The target is a DUF4325 domain-containing protein.

Target sequence: MTKIELYNYTGDFAENKDIAKDLRINCIEPNIVNDSVQLDFNNITSATQSFIHALISNVIRINGVDVLDRLYFKNCNDQIKTIINIVVDYVQDGIFIDPEDM

Starting nanobody, numbered sequentially along the chain: QVQLVESGGGLVQAGGSLRLSCAASGSLTRKRIMGWYRQAPGKQRELVAAITADGDTKYADSVKGRFTISRDNAKNTVYLQMNSLKPGDTAVYYCNLEQYTGVIVDEYWGQGTQVTVSS

The two are predicted to dock like this:
Amino acid sequence: MTKIELYNYTGDFAENKDIAKDLRINCIEPNIVNDSVQLDFNNITSATQSFIHALISNVIRINGVDVLDRLYFKNCNDQIKTIINIVVDYVQDGIFIDPEDM
Amino acid sequence: QVQLVESGGGLVQAGGSLRLSCAASGSLTRKRIMGWYRQAPGKQRELVAAITADGDTKYADSVKGRFTISRDNAKNTVYLQMNSLKPGDTAVYYCNLEQYTGVIVDEYWGQGTQVTVSS
């Protein structure tokens, strides 16, 4: 299992899409094929939907829904849990694919 | 919301035994892992033993053959039977619970109970 502590990259507010894209490409995508990835939201007080979307949407689209058995979100507050569920639902339904997140 | 209540720590002579208990209450899920970590002064917290809801166990190498983790599902309680205790087992012992709801993982910690093993 690859563990990523998001606070070390974002501080307490996870909003920067460029940071999300860097984490996705450099930390999530290389490890998700043959391993589990855990994203630790400890000390994260808030996140934007655009950050979460940039972080995980292309991972799910390229690898398929089975990747959700290997992708974990730890220590999320209730608002962040809601956003994660919204983003996961969007990607599974094919409702939105931002070309910038590819 | 989950609460963990630890008990059973104390002072014991080398070669002695202790049994730690950790009772979980609140909004528990079926897919969960409970276990024990310990932290000695100046050291990092380390896994001692863990048990899944299905009864699968894992032990640190330093405690294999001496410590046994077990569970009582009816009481949502895990136990750590510590036999053949050594001064090196002296630490604060923390109960830990990880539980899974789909992709979401929630982790909870007890307050810790001191175990002191005298020569």

Every structure and outcome here is a computer prediction, and none is a laboratory measurement.

Trial 1 changes the starting nanobody by E107W. In CDR3, E107 lies against the target's K74 and forms a salt bridge with it. Predicted binding is much weaker, and the variant has no reliable pose. Tryptophan probably cannot replace the charge pairing with the lysine. The starting sequence remains the working design.

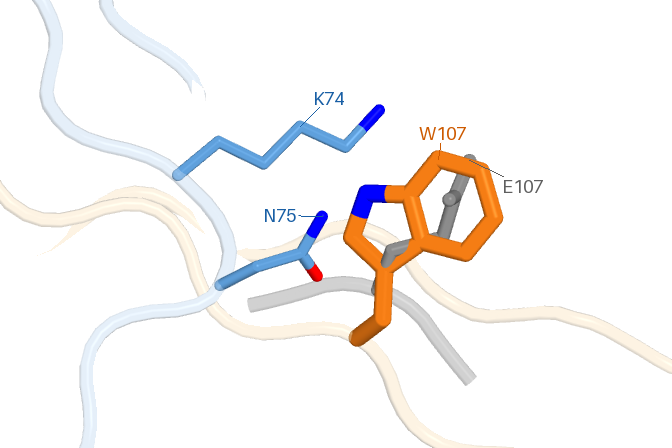
E107W near target K74 and N75, with the old side chain gray, the new one orange and the target blue. These views use one predicted model apiece and draw its polar contacts as dashes; the description keeps to bonds found in a majority of the models.

Trial 2 combines Y100A, V103A and E107R. In CDR3, Y100 rests on target Y72, while V103 touches target L68 and F73 and shares a backbone hydrogen bond with F73. E107 pairs with target K74. The modelled interaction gets far weaker, with no dependable placement. The alanines remove packing surface and arginine may repel K74, but their effects cannot be separated. None is kept.

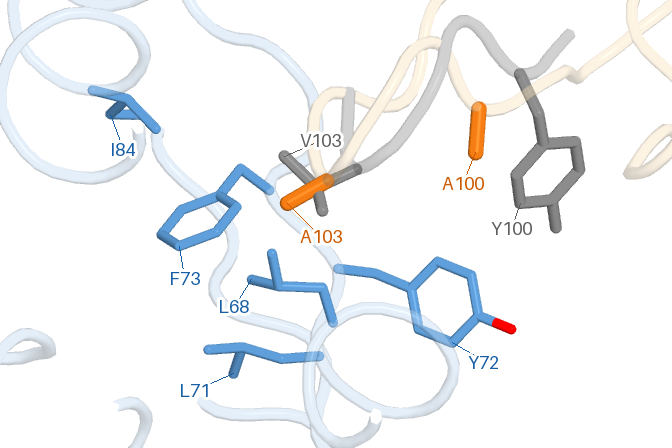
V103A and Y100A with target L68, Y72 and F73.

Trial 3 is G102Y, at a CDR3 glycine that only grazes target Y72. The change is predicted to weaken binding and is dropped. The tyrosine reaches target L68 and V88 and hydrogen-bonds to Q92, so the new contacts do not explain the loss. The loop may need a backbone shape that glycine adopts more easily.

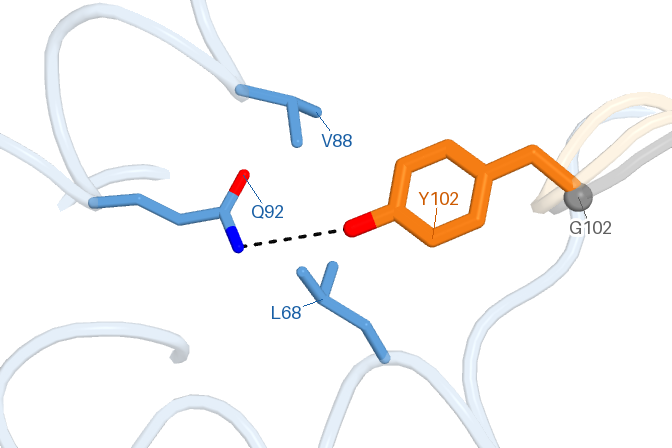
G102Y with target L68, V88 and Q92.

Trial 4, V103W, enlarges the residue that meets target L68 and F73. Predicted binding is essentially unchanged. W103 keeps those contacts and the backbone bond and extends to target V88, but the binder's I104 loses touch with target I84. Gain and loss may cancel, and the working design retains valine.

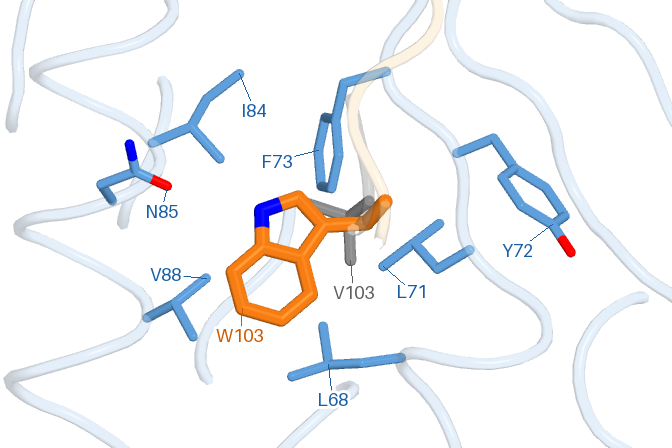
V103W with target L68, F73, I84 and V88.

Trial 5 makes Y100L, I104L and V105A. Y100 sits on target Y72, and I104 on the target's helical K81 and I84. V105, also in CDR3, lies over target Y72 and K74, with backbone hydrogen bonds to F73 and N75. Predicted binding is sharply reduced, and no convincing complex emerges. All the new residues are nonpolar, which suggests that size and shape matter as well as hydrophobicity. The set is discarded.

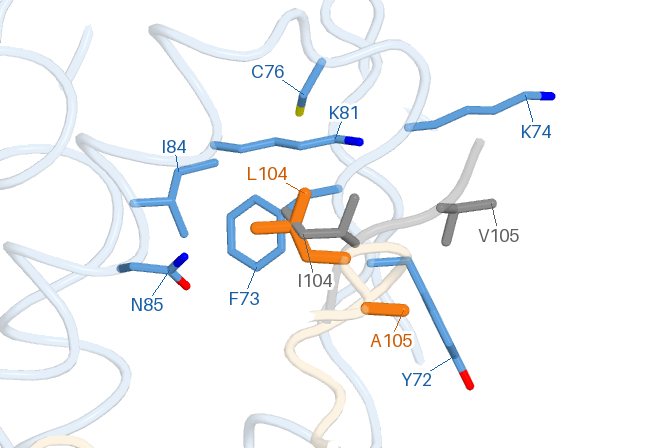
I104L and V105A with target Y72, K74, K81 and I84.

Trial 6 brings Y100W, G102F and E107D to the positions that rest on target Y72, brush Y72 and pair with target K74, respectively. The combination is expected to hurt considerably and is not kept. W100 still meets Y72, D107 preserves the salt bridge, and F102 adds packing against target L68 and V88. The contacts give no clear cause. Losing glycine is a suspect, given trial 3, though the other changes may contribute.

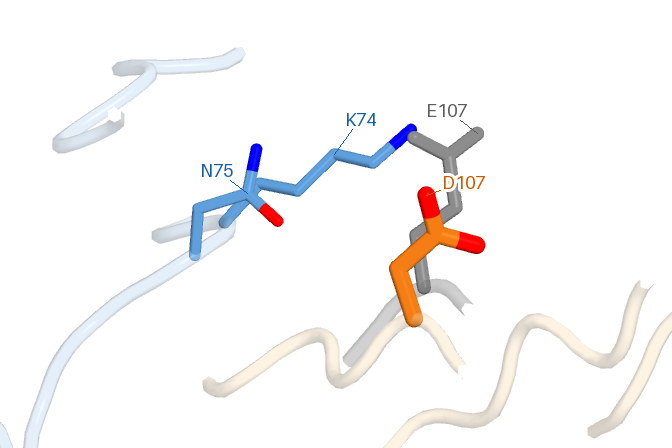
E107D with target K74 and N75.

Trial 7, V103N, puts a polar side chain where valine touches target L68 and F73. The modelled interaction stays about as strong. N103 hydrogen-bonds to the backbone of target L68 and L71, lies against Y72 and F73, and keeps its backbone bond to F73. The binder's E107 gains a backbone hydrogen bond to target N75, while its I104 loses target I84. Polar contacts seem able to offset lost nonpolar packing here, but valine stays.

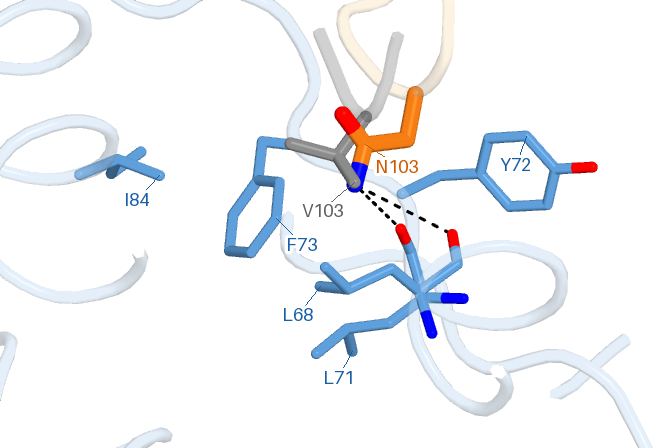
V103N with target L68, L71, Y72 and F73.

Trial 8 groups Y100H, I104E and D106N. Y100 contacts target Y72, I104 contacts target K81 and I84, and D106 in CDR3 forms a salt bridge with K81. Predicted binding falls steeply, leaving the pose uncertain. Placing a charge beside I84 and neutralizing the partner of K81 are both plausible costs, though neither is tested alone. The working design stands.

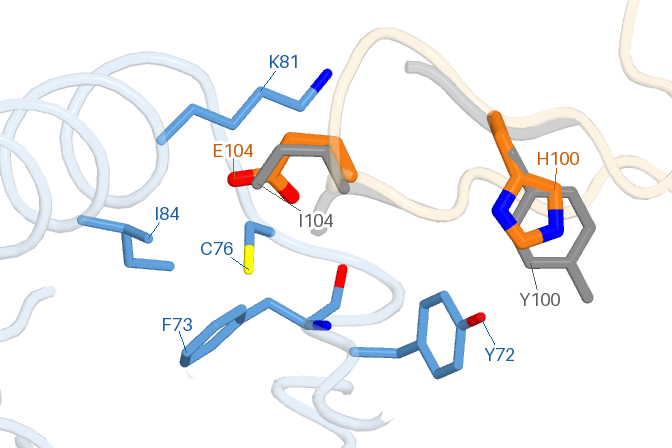
I104E and Y100H laid onto the earlier design's pose, with target Y72, K81 and I84.

Trial 9 introduces Y100F, G102M and D106Y. Y100 and G102 lie by target Y72, the glycine only just touching it, and D106 pairs with target K81. These changes are predicted to weaken binding greatly and are rejected. With no trustworthy pose to inspect, the loop's glycine, the salt bridge and the tyrosine hydroxyl are all candidates for what is missed.

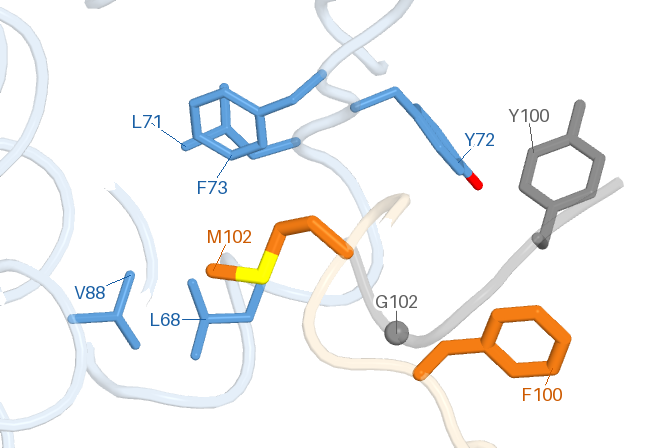
G102M and Y100F with target L68, Y72 and V88.

Trial 10 consists of Y100F, V105L and E107L, whose original residues together cover Y72 and K74 on the target's strand. The modelled interaction becomes much weaker and yields no settled pose. As in trial 1, K74 loses an acidic partner, which could be enough, and leucine may also fit poorly at 105. Nothing is carried forward.

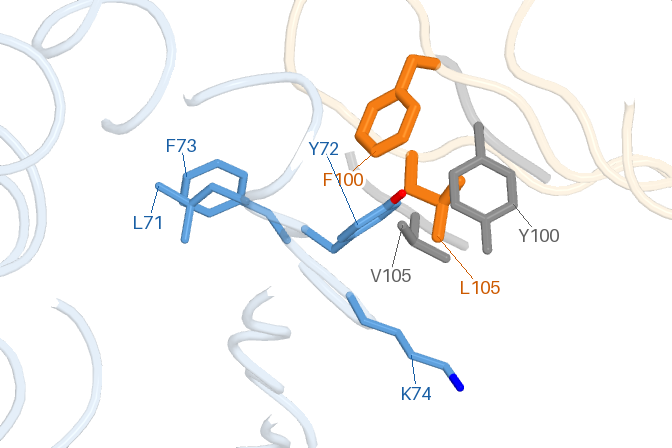
V105L and Y100F with target Y72, F73 and K74.

Trial 11 makes R30E and R32Y in CDR1 and Q99N in CDR3. None of the original residues has a persistent target contact. Predicted binding is improved, and this becomes the working design. The new residues make no lasting contacts either, but the binder's K31, between the CDR1 changes, now hydrogen-bonds to target Y72. The benefit is probably indirect, perhaps through loop positioning, and cannot be assigned to one change.

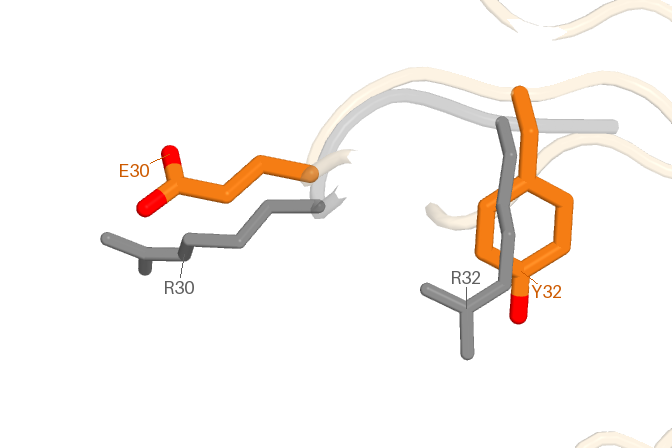
R30E and R32Y, with no target residue close enough to be drawn.

Trial 12 applies V103W, I104Q and D106S to that design. V103 meets target L68 and F73, I104 meets K81 and I84, and D106 pairs with K81. Predicted binding is far weaker, with no reliable arrangement of the chains, so the changes are dropped. V103W alone was tolerated in the starting design, which points toward the polar residue at 104, the missing acid at 106, or both.

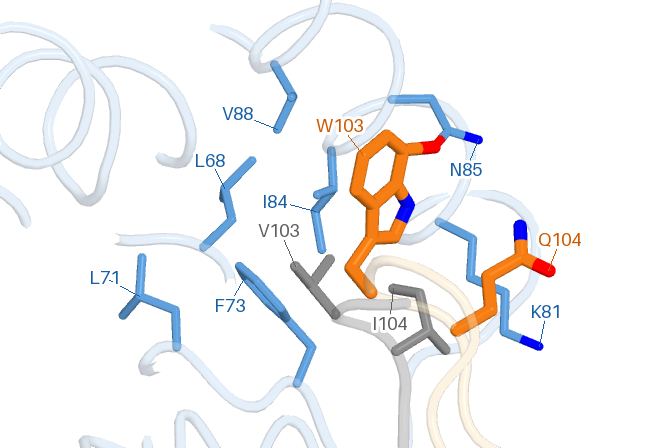
V103W and I104Q with target L68, F73, K81 and I84.

Trial 13 is V105W. The valine lies over target Y72 and K74, and its backbone bonds to F73 and N75. The change is expected to hurt badly, and no credible pose is found. A large indole probably cannot fit where the loop runs so close to the target's strand. V105 is retained.

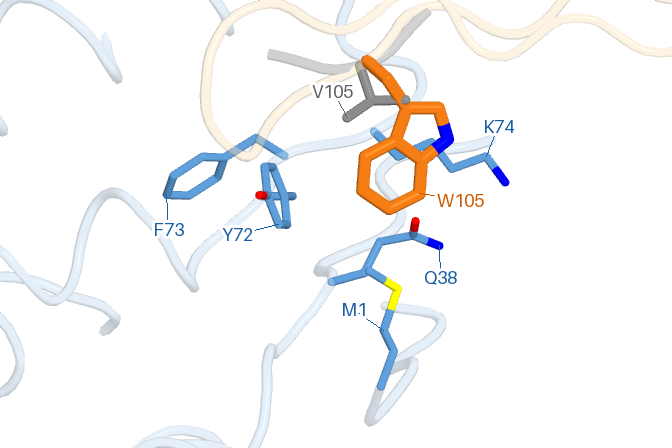
V105W laid onto the earlier design's pose, with target Q38, Y72 and K74.

Trial 14, I104F, replaces the side chain resting on target K81 and I84. The modelled interaction gets stronger. F104 keeps both contacts and also reaches target F73 and N85, apparently filling the space between strand and helix more completely. The binder's Y100 gains a hydrogen bond to target Q38, while its E107 comes close to the similarly charged target D40. F104 joins the working design.

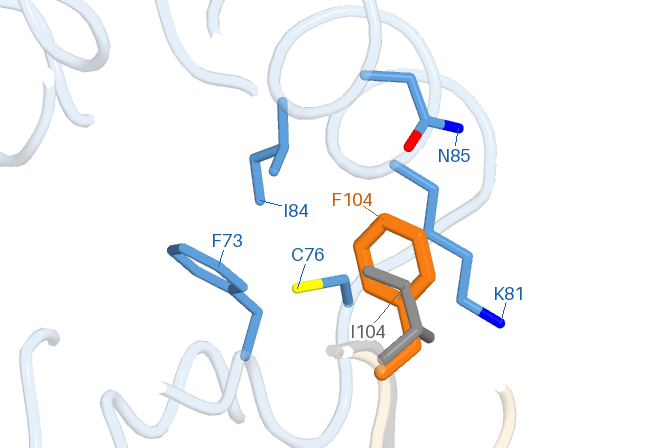
I104F with target F73, K81, I84 and N85.

Trial 15 tests V105F, again at the valine over target Y72 and K74. Predicted binding is greatly reduced. F105 keeps the packing and backbone bonds and adds target Q38, and the binder's F104 picks up target C76. However, the binder loses the hydrogen bonds from K31 to target Y72 and from Y100 to target Q38, along with the salt bridge from E98 to target K74. The ring seems to displace its neighbors, consistent with trial 13, and valine remains.

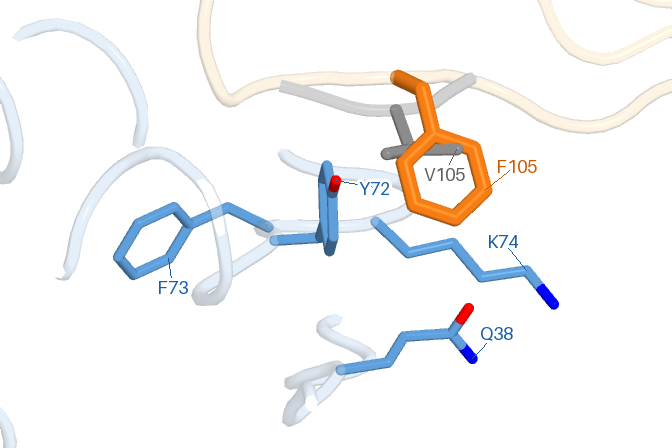
V105F with target Q38, Y72 and K74.

Trial 16 combines E30R, Y32N and V103Y. Neither CDR1 residue holds a contact with the target, while V103 touches target L68 and F73. The set is predicted to strengthen binding and is adopted. R30 and N32 likewise form no stable contacts. Y103 keeps the valine's packing and backbone bond, reaches target V88 and hydrogen-bonds to target N85, although the binder's Y100 loses its bond to target Q38. Tryptophan reached V88 without a net gain, so the tyrosine's added hydrogen bond may matter, but the CDR1 changes could share the credit.

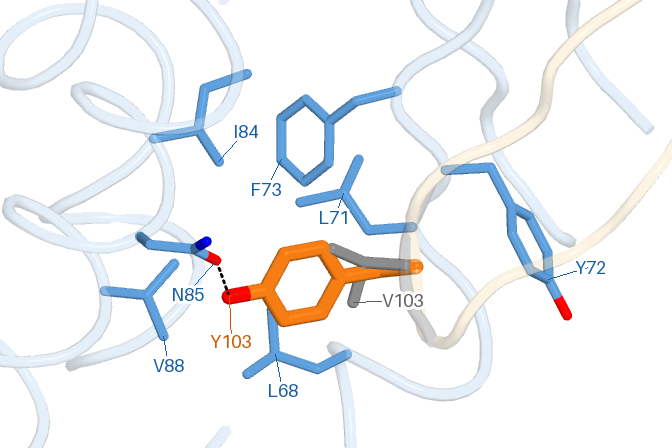
V103Y with target L68, F73, N85 and V88.

This design is the best overall, with a confidently modelled interface and much stronger predicted binding than the start. It carries R32N, Q99N, V103Y and I104F, with position 30 back to arginine.

Final nanobody: QVQLVESGGGLVQAGGSLRLSCAASGSLTRKNIMGWYRQAPGKQRELVAAITADGDTKYADSVKGRFTISRDNAKNTVYLQMNSLKPGDTAVYYCNLENYTGYFVDEYWGQGTQVTVSS

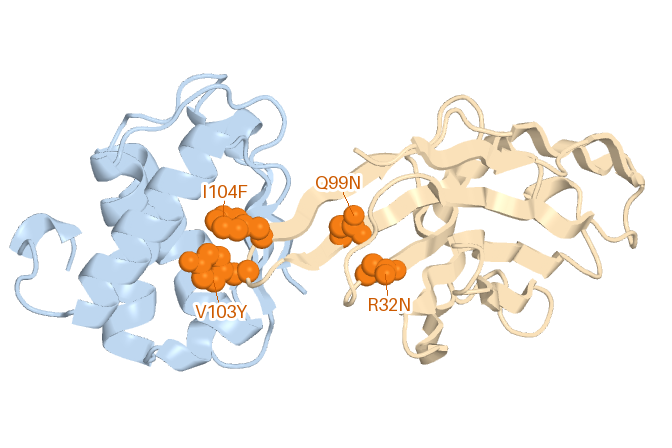
The final complex, with the target pale blue, the binder pale orange and side chains that differ from the start as orange spheres.

The predictions favor a CDR3 that runs along the target's strand, with binder positions 103 and 105 making backbone hydrogen bonds to target F73 and N75. Toward the neighboring helical surface there is room for aromatics. Phenylalanine at binder position 104, against target F73, K81, I84 and N85, is the clearest individual gain. Position 103 accepts varied side chains, and tyrosine, which combines packing with a bond to target N85, appears in the best design.

Over the strand, the predictions favor compact valine at 105 and acidic residues facing the target's lysines: binder E98 and E107 for K74, and D106 for K81. Binder Y100 and K31 engage target Y72. The evidence for Y100 and D106 comes only from grouped changes, and E98 and K31 are never varied. The changes to avoid are large rings at 105, loss of the acid at 107, replacement of G102 with a bulky residue and, less certainly, polar side chains at 104. Extra contacts alone do not ensure stronger predicted binding, especially when they cost the binder its existing hydrogen bonds and salt bridges.